Target, an unannotated protein from an Actinomycetes bacterium (possibly one domain of it): MGHMSDTTIAAAKYVSLVTFRRSGEPVASPVWIAPLADGRAGFTTNADSGKVKRIRNNPAVELRPCNVRGAVDDNAPTVAATATVVTGSLHDTVHTAIHNKYGVMVTLIGIGDAFRKLSGKRQTPTAIVLSFAESRTGPSK

Starting nanobody, numbered sequentially along its chain: QVQLVESGGALVQPGGSLRLSCAASGFTVSLGISRWYRQAPGKEREWVAGMTRSGRLKSYEDSVKGRFTISRDDARNTVYLQMNSLKPEDTAVYYCNVRLSTDYWGQGTQVTVSS

Computed backbone of the complex, before any changes:
């Protein structure tokens, strides 16, 4: 546990994300999380979410696994990360990773869909990439 | 059985110092975000200081930066607010908050800065 890479946080089913308001006030909100092939992690959220605004202002975040009841795990590690709002192919990669991990639930949780496009409203979720400090397990070969 | 209890509020002269304590029972403080708020008479409650679960990131409202310090003693399950260079405008009831899955609040401790 103490020597595992920070990337193991992305295996958790739910994480509690700490972000900062412009005032500096820290706030916590739950997110889904998916690992990315390059060792980073990602999540999607509504584009007008307070999380997106806070991350654009201050990219320093902390994560901690939480259980299905929304409570943080007493023995789970707290992980520091840098959050970046991403677009283009990386946005699509994050969106795909979330969809693959959580299946059909992604379409049921207020992410824009084709039905909303037919009503003339386009709701494209914003993707966030989480970058962690590298493991100190040694140099790559 | 879950409880947060603030203490250390007092009447002090301008320029003085106080340390507020917030002792928790029934849960582990380091699992949550620790925050201090204050409410002056006739005003809304305002955020003053915060600290992440790891304790690595601390933040302060602009008017208290450099004067107030949030800290935590995990062995005592207690959050602190060290207040230095106190001004009359710091007069308020100070509230401890710890956010886990829900918010836990103390009942407040009165700080009065007056000659």
């Amino acid at each position: 546990m103490g020597h595992m890479s920070d990337t193991t946080i992305a295996a958790a089913k739910y994480v509690s994300l700490v972000t900062f308001r412009r005032s500096g006030e820290p706030v916590a909100s739950p997110v889904w999380i998916a690992p990315l092939a390059d060792g980073r992690a990602g999540f999607t959220t509504n584009a007008d979410s307070g999380k997106v605004k806070r991350i654009r202002n201050n990219p320093a975040v902390e994560l901690r696994p939480c259980n299905v009841r929304g409570a943080v795990d007493d023995n789970a590690p707290t992980v520091a990360a840098t959050a970046t709002v991403v677009t283009g192919s990386l946005h699509d990669t994050v969106h795909t990773a979330i969809h693959n991990k959580y299946g059909v639930m992604v379409t049921l949780i207020g992410i824009g869909d084709a039905f909303r496009k037919l009503s003339g409203k386009r709701q494209t979720p914003t993707a966030i990439v989480l970058s962690f400090a590298e493991s100190r397990t040694g140099p790559s070969k | 059985q879950v409880q947060l209890v603030e203490s250390g509020g007092a009447l002090v002269q301008p320029g003085g110092s106080l340390r507020l304590s917030c002792a928790a029972s029934g849960f582990t403080v380091s699992l949550g975000i620790s925050r201090w708020y204050r409410q002056a008479p006739g005003k809304e409650r305002e955020w003053v200081a915060g600290m992440t679960r790891s304790g690595r990131l601390k933040s302060y409202e602009d008017s208290v930066k450099g004067r107030f310090t949030i800290s935590r003693d995990d062995a005592r399950n207690t959050v602190y607010l060290q207040m230095n260079s106190l001004k009359p405008e710091d007069t308020a009831v100070y509230y401890c908050n710890v956010r886990l899955s829900t918010d836990y609040w103390g009942q407040g401790t009165q700080v009065t800065v007056s000659s």

The site spans target strands carrying V18, F20, G24 to P30, E62 and R64, plus loop residues S23, R69 to V72, D74 and T78. Every structure and binding effect here comes from computation, with nothing measured. Each candidate edits the nanobody and is compared with the reference, the best design so far.

Should L31Y with S54R be a priority to make? In the starting design, L31 in CDR1 rests on target V72 and D74, while S54 in CDR2 hydrogen-bonds to target E62. No, predicted binding falls sharply, and the reference stays. No reliable pose emerges. Either larger side chain might crowd the site, but their effects cannot be separated.

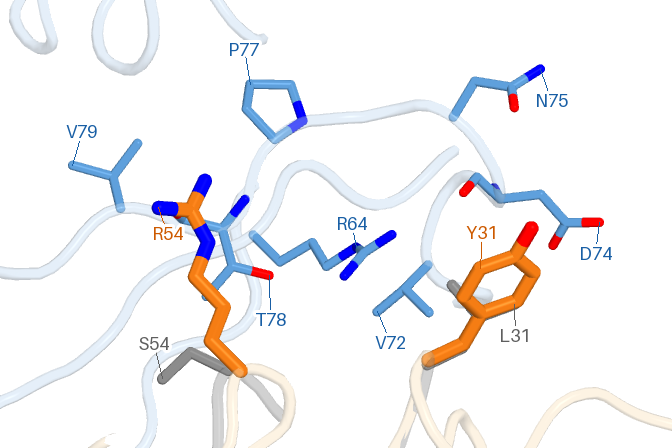
L31Y and S54R laid onto the reference pose near target R64, V72, D74 and T78, with old side chains gray, new ones orange and target residues blue. Throughout, dashed lines are the polar contacts of just the one model drawn; the text counts only contacts that most of the models share.

Does R53G improve or worsen binding? R53, in CDR2, hydrogen-bonds to target S16. It improves predicted binding and becomes the reference. Glycine only grazes target E62 and R64, and binder S54 loses its backbone bond to E62, but the backbone of binder S30 gains one to R64. Removing a long, positive side chain may let the loops settle closer to that target arginine.

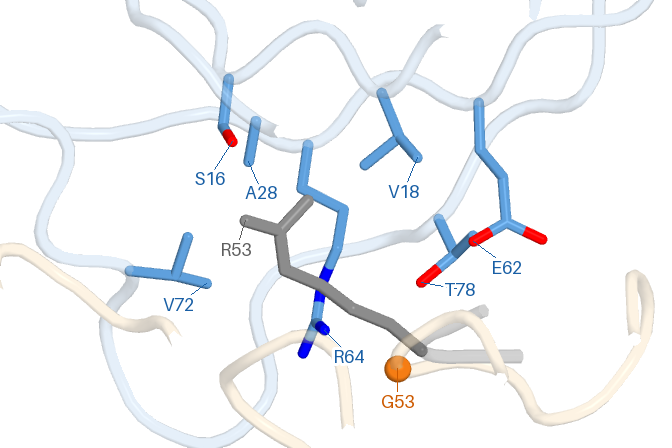
R53G with target S16, V18, E62 and R64.

Are R56L and S101Y tolerated together? R56 in CDR2 brushes target E62 and A80, and S101 in CDR3 lies against target R69 and A71. No, the expected loss of affinity is large, and both are dropped. The complex cannot be placed with confidence. Lost charge at 56 or added bulk at 101 could be responsible.

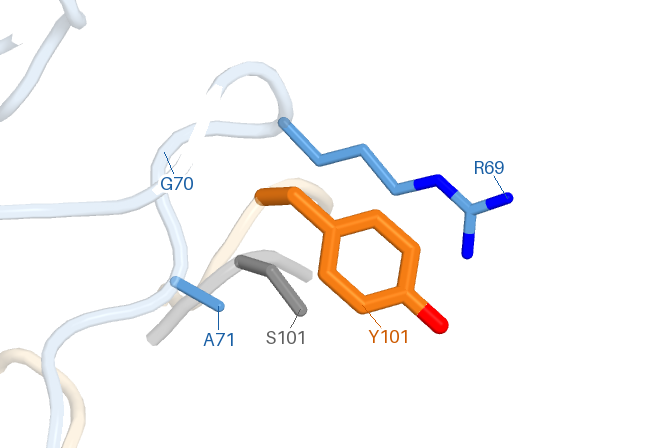
S101Y with target R69, G70 and A71.

Is T52S a gain, a loss or neutral? T52, in CDR2, both hydrogen-bonds to target E62 and packs against it. It is a predicted loss, so threonine stays. Serine keeps the bond but gives up the packing, while binder L57 now meets E62. In this setting, the missing methyl group seems to cost contact with no new bond in return.

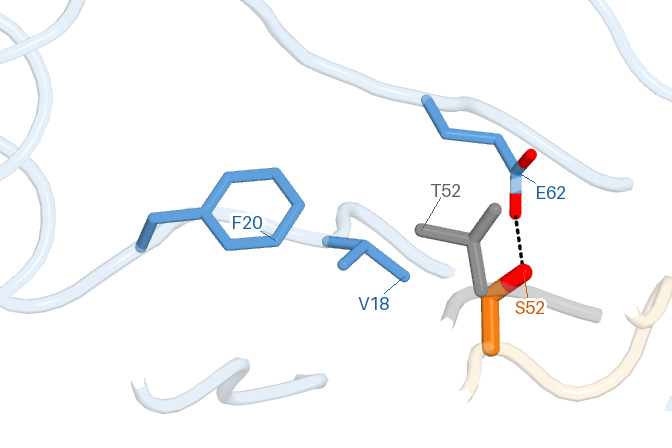
T52S with target V18, F20 and E62.

Does R56N deserve priority? The CDR2 arginine makes only glancing contact with target E62 and A80. No, computed binding falls, and the edit is set aside. Asparagine still skims E62, and binder L57 gains contact with that residue. Such light contacts explain little, though arginine may offer a longer-range attraction to the glutamate.

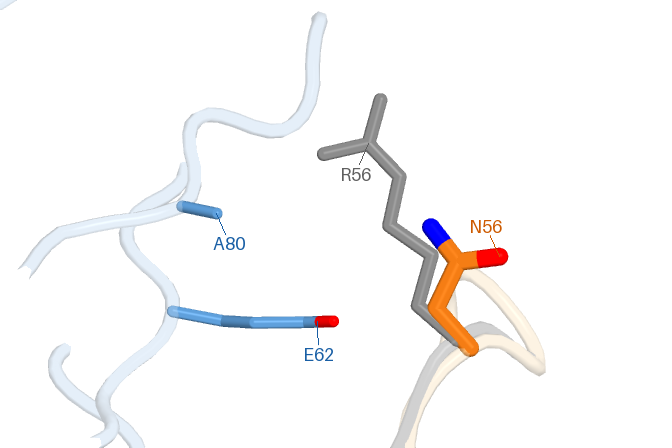
R56N with target E62 and A80.

Do G53E and R99E together help or hurt binding? G53 in CDR2 sits lightly against target E62 and R64, and R99 in CDR3 just reaches target A28. They hurt predicted binding badly, and neither is kept. No dependable pose is found. A glutamate at 53 could crowd or repel target E62, but the charge reversal at 99 may matter too.

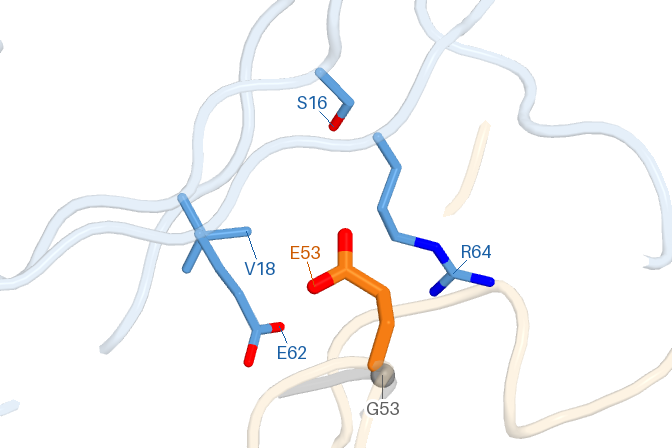
G53E laid onto the reference pose near target S16, V18, E62 and R64.

Can the nanobody take T52D and S101K without losing affinity? T52 bonds to and rests on target E62, while S101 contacts target R69 and A71. No, modelled affinity drops steeply, leaving the reference unchanged. The pose becomes uncertain. Each edit would bring like charges together, aspartate by E62 and lysine by R69, although this pair cannot apportion the blame.

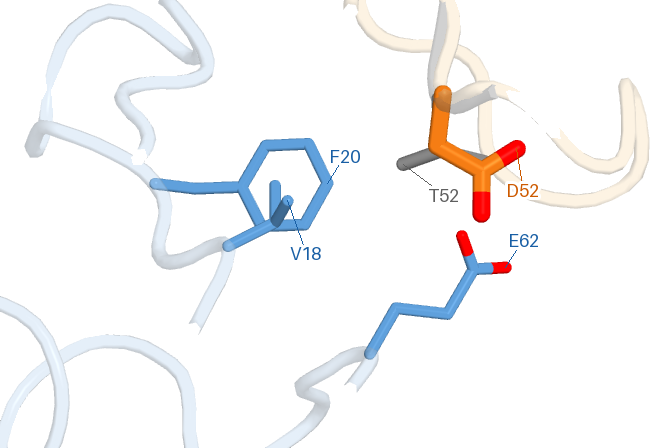
T52D laid onto the reference pose near target V18, F20 and E62.

Would you call S59A a gain, a loss or neutral? S59, in CDR2, lies against target F20 and G24 and hydrogen-bonds to the G24 backbone. It is a large predicted loss and is discarded. No convincing pose remains. Alanine differs only in lacking the hydroxyl, which suggests that this bond helps anchor the nanobody.

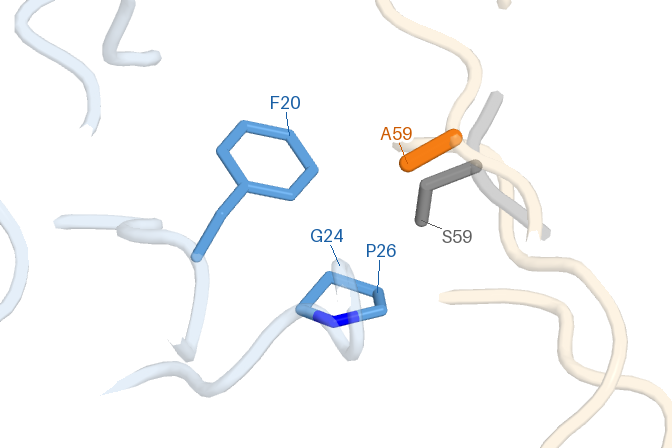
S59A with target F20, G24 and P26.

Is there reason to prioritize S30R? S30, in CDR1, hydrogen-bonds to target R64 through its backbone. Not particularly, since predicted binding is about the same, and serine stays. Arginine makes the same backbone bond, which probably explains why such a different side chain has so little effect.

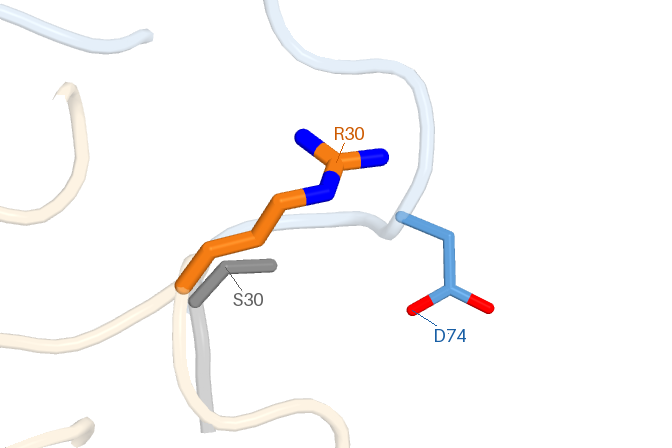
S30R with target D74.

Does S54N strengthen or weaken binding? S54, in CDR2, hydrogen-bonds to target E62 and nestles against target T78. It weakens computed binding greatly and is not kept. The variant has no trustworthy pose. Asparagine can also donate hydrogen bonds, so the likely problem is its greater size or different geometry in a space that fits serine.

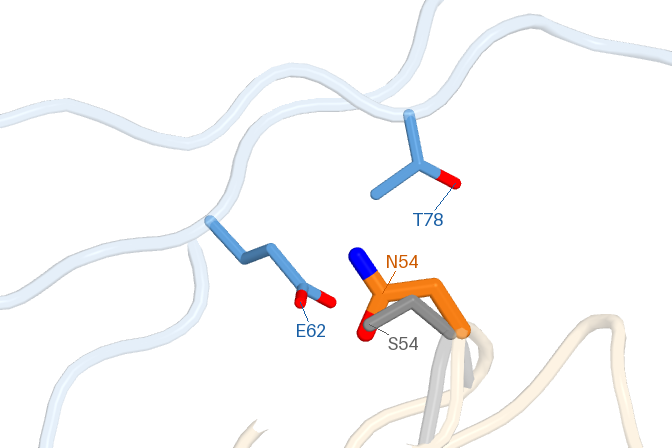
S54N laid onto the reference pose near target E62 and T78.

Does affinity survive L31M with T52Y? In the reference, L31 leans on target D73 and D74, and T52 has its bond and packing with target E62. No, predicted affinity falls far, and the pair is dropped. The binding position is left unresolved. A tyrosine ring may be too large for the space at 52, though neither edit is isolated here.

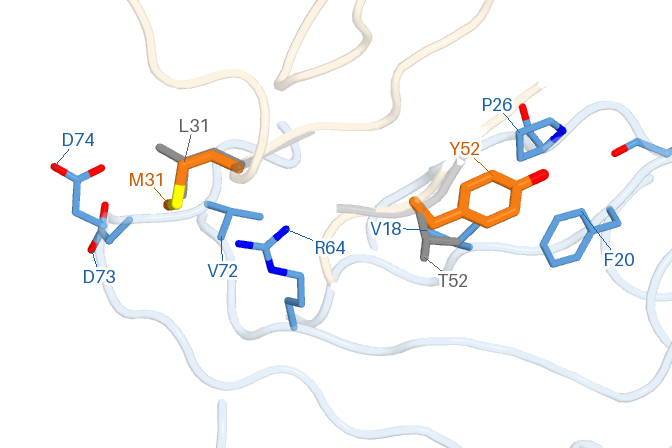
T52Y and L31M laid onto the reference pose near target V18, F20, R64, V72, D73 and D74.

Does R56Q count as a gain, a loss or neutral? R56 sits at the rim of the interface, just touching target E62 and A80. It is a computed loss, and arginine stays. Glutamine keeps both light contacts, and binder S54 even regains its backbone bond to E62, so the contacts do not account for the result. Every replacement tried at 56 removes the positive charge, which may be what matters.

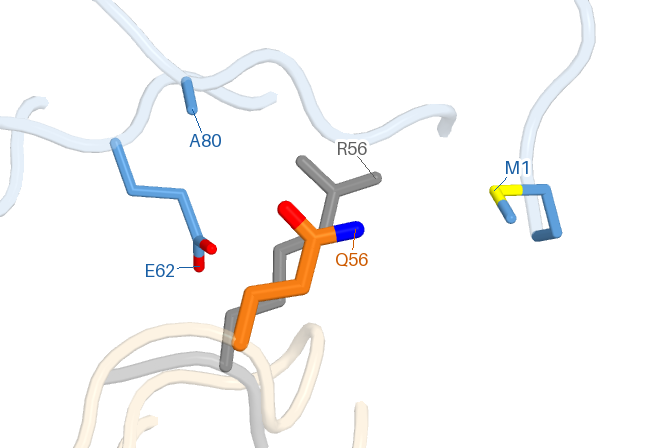
R56Q with target M1, E62 and A80.

Should S101K on its own be prioritized? S101, in CDR3, fits against target R69 and A71. No, expected binding falls sharply, and the reference stands. Lysine packs against R69, putting two positive charges close together, and a new contact between binder L31 and target V72 does not compensate. Repulsion is the likely cause, and this edit could suffice to explain the loss seen when it accompanied T52D.

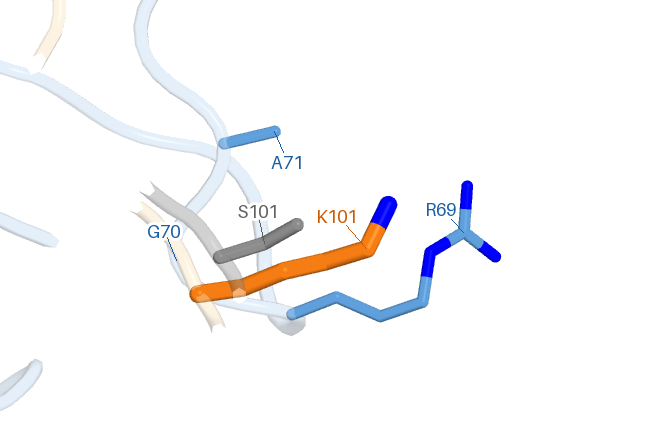
S101K with target R69, G70 and A71.

Do T28R and L31M improve or worsen binding? Both are in CDR1, where T28 grazes target D74 and L31 rests on target D73 and D74. They improve predicted binding and form the new reference. R28 still only grazes D74, but M31 lies on target A71 and makes a backbone-to-backbone hydrogen bond with V72. Binder S30 gains a bond to D74, and binder L100 meets target G70 and A71. Packing is lost between binder I33 and target V18, binder S59 and target G24, and binder S101 and target A71. Flexible methionine may let CDR1 settle along the target loop, and arginine may be drawn toward D74, but neither can be credited alone.

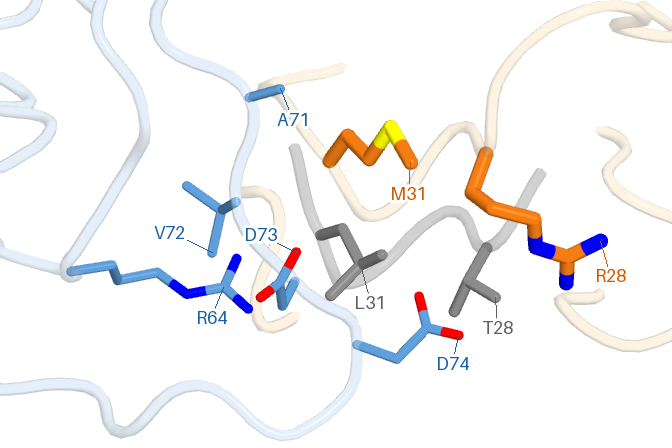
L31M and T28R with target R64, A71, V72, D73 and D74.

Is T52S tolerated in this reference? Here T52 packs against target E62 without hydrogen-bonding to it. Yes, predicted affinity even improves, and the edit is kept. Serine forms a hydrogen bond to E62. Earlier, threonine already had that bond and the same edit merely removed packing. After the CDR1 edits, the smaller residue appears better able to point its hydroxyl at the glutamate.

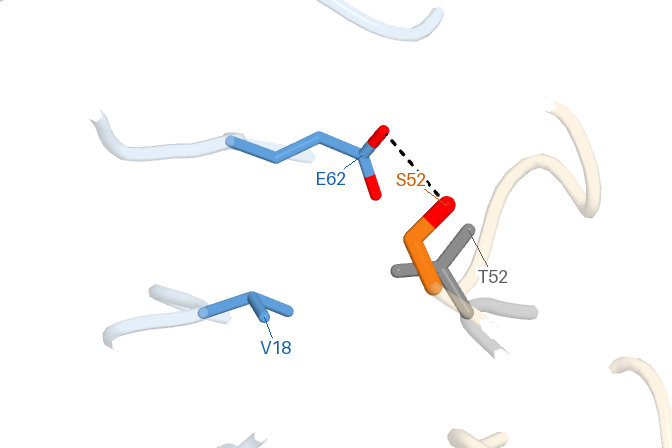
T52S with target V18 and E62.

The best design overall carries T28R, L31M, T52S and R53G, and is predicted to bind far better than the start, with a confidently modelled interface.

Its sequence is: QVQLVESGGALVQPGGSLRLSCAASGFRVSMGISRWYRQAPGKEREWVAGMSGSGRLKSYEDSVKGRFTISRDDARNTVYLQMNSLKPEDTAVYYCNVRLSTDYWGQGTQVTVSS

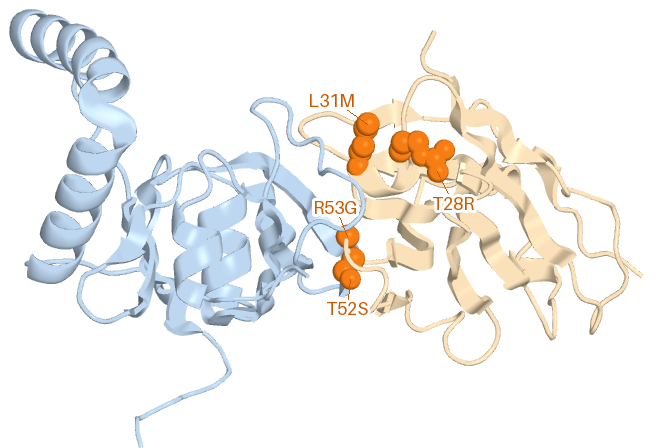
The final complex, with the target pale blue, the nanobody pale orange and the side chains that differ from the start as orange spheres.

Against this target, the predictions favor a binder that holds the stretch from S23 to A28. Binder R35 forms a salt bridge with target E25, Y37 hydrogen-bonds to it, and I33 and W47 supply nonpolar packing around target P26, although none of these four was varied. Binder position 59 appears to need its hydroxyl for the target G24 backbone.

Around target E62, the predictions favor small hydroxyl side chains at binder 52 and 54, with serine or threonine at 52 depending on the surrounding design. Arginine is preferred at 56 and glycine at 53, whose backbone joins those of binder S30 and G32 in bonding to target R64. The target loop from R69 to D74 is best met by M31, favored together with R28, plus L100 and a small serine at 101.

The predictions argue against a positive charge beside target R69, a larger residue at binder 54, and loss of the hydroxyl at 59 or the arginine at 56. Bulky or acidic residues at 52 and acidic ones at 53 also look risky, though they were tried only alongside other edits.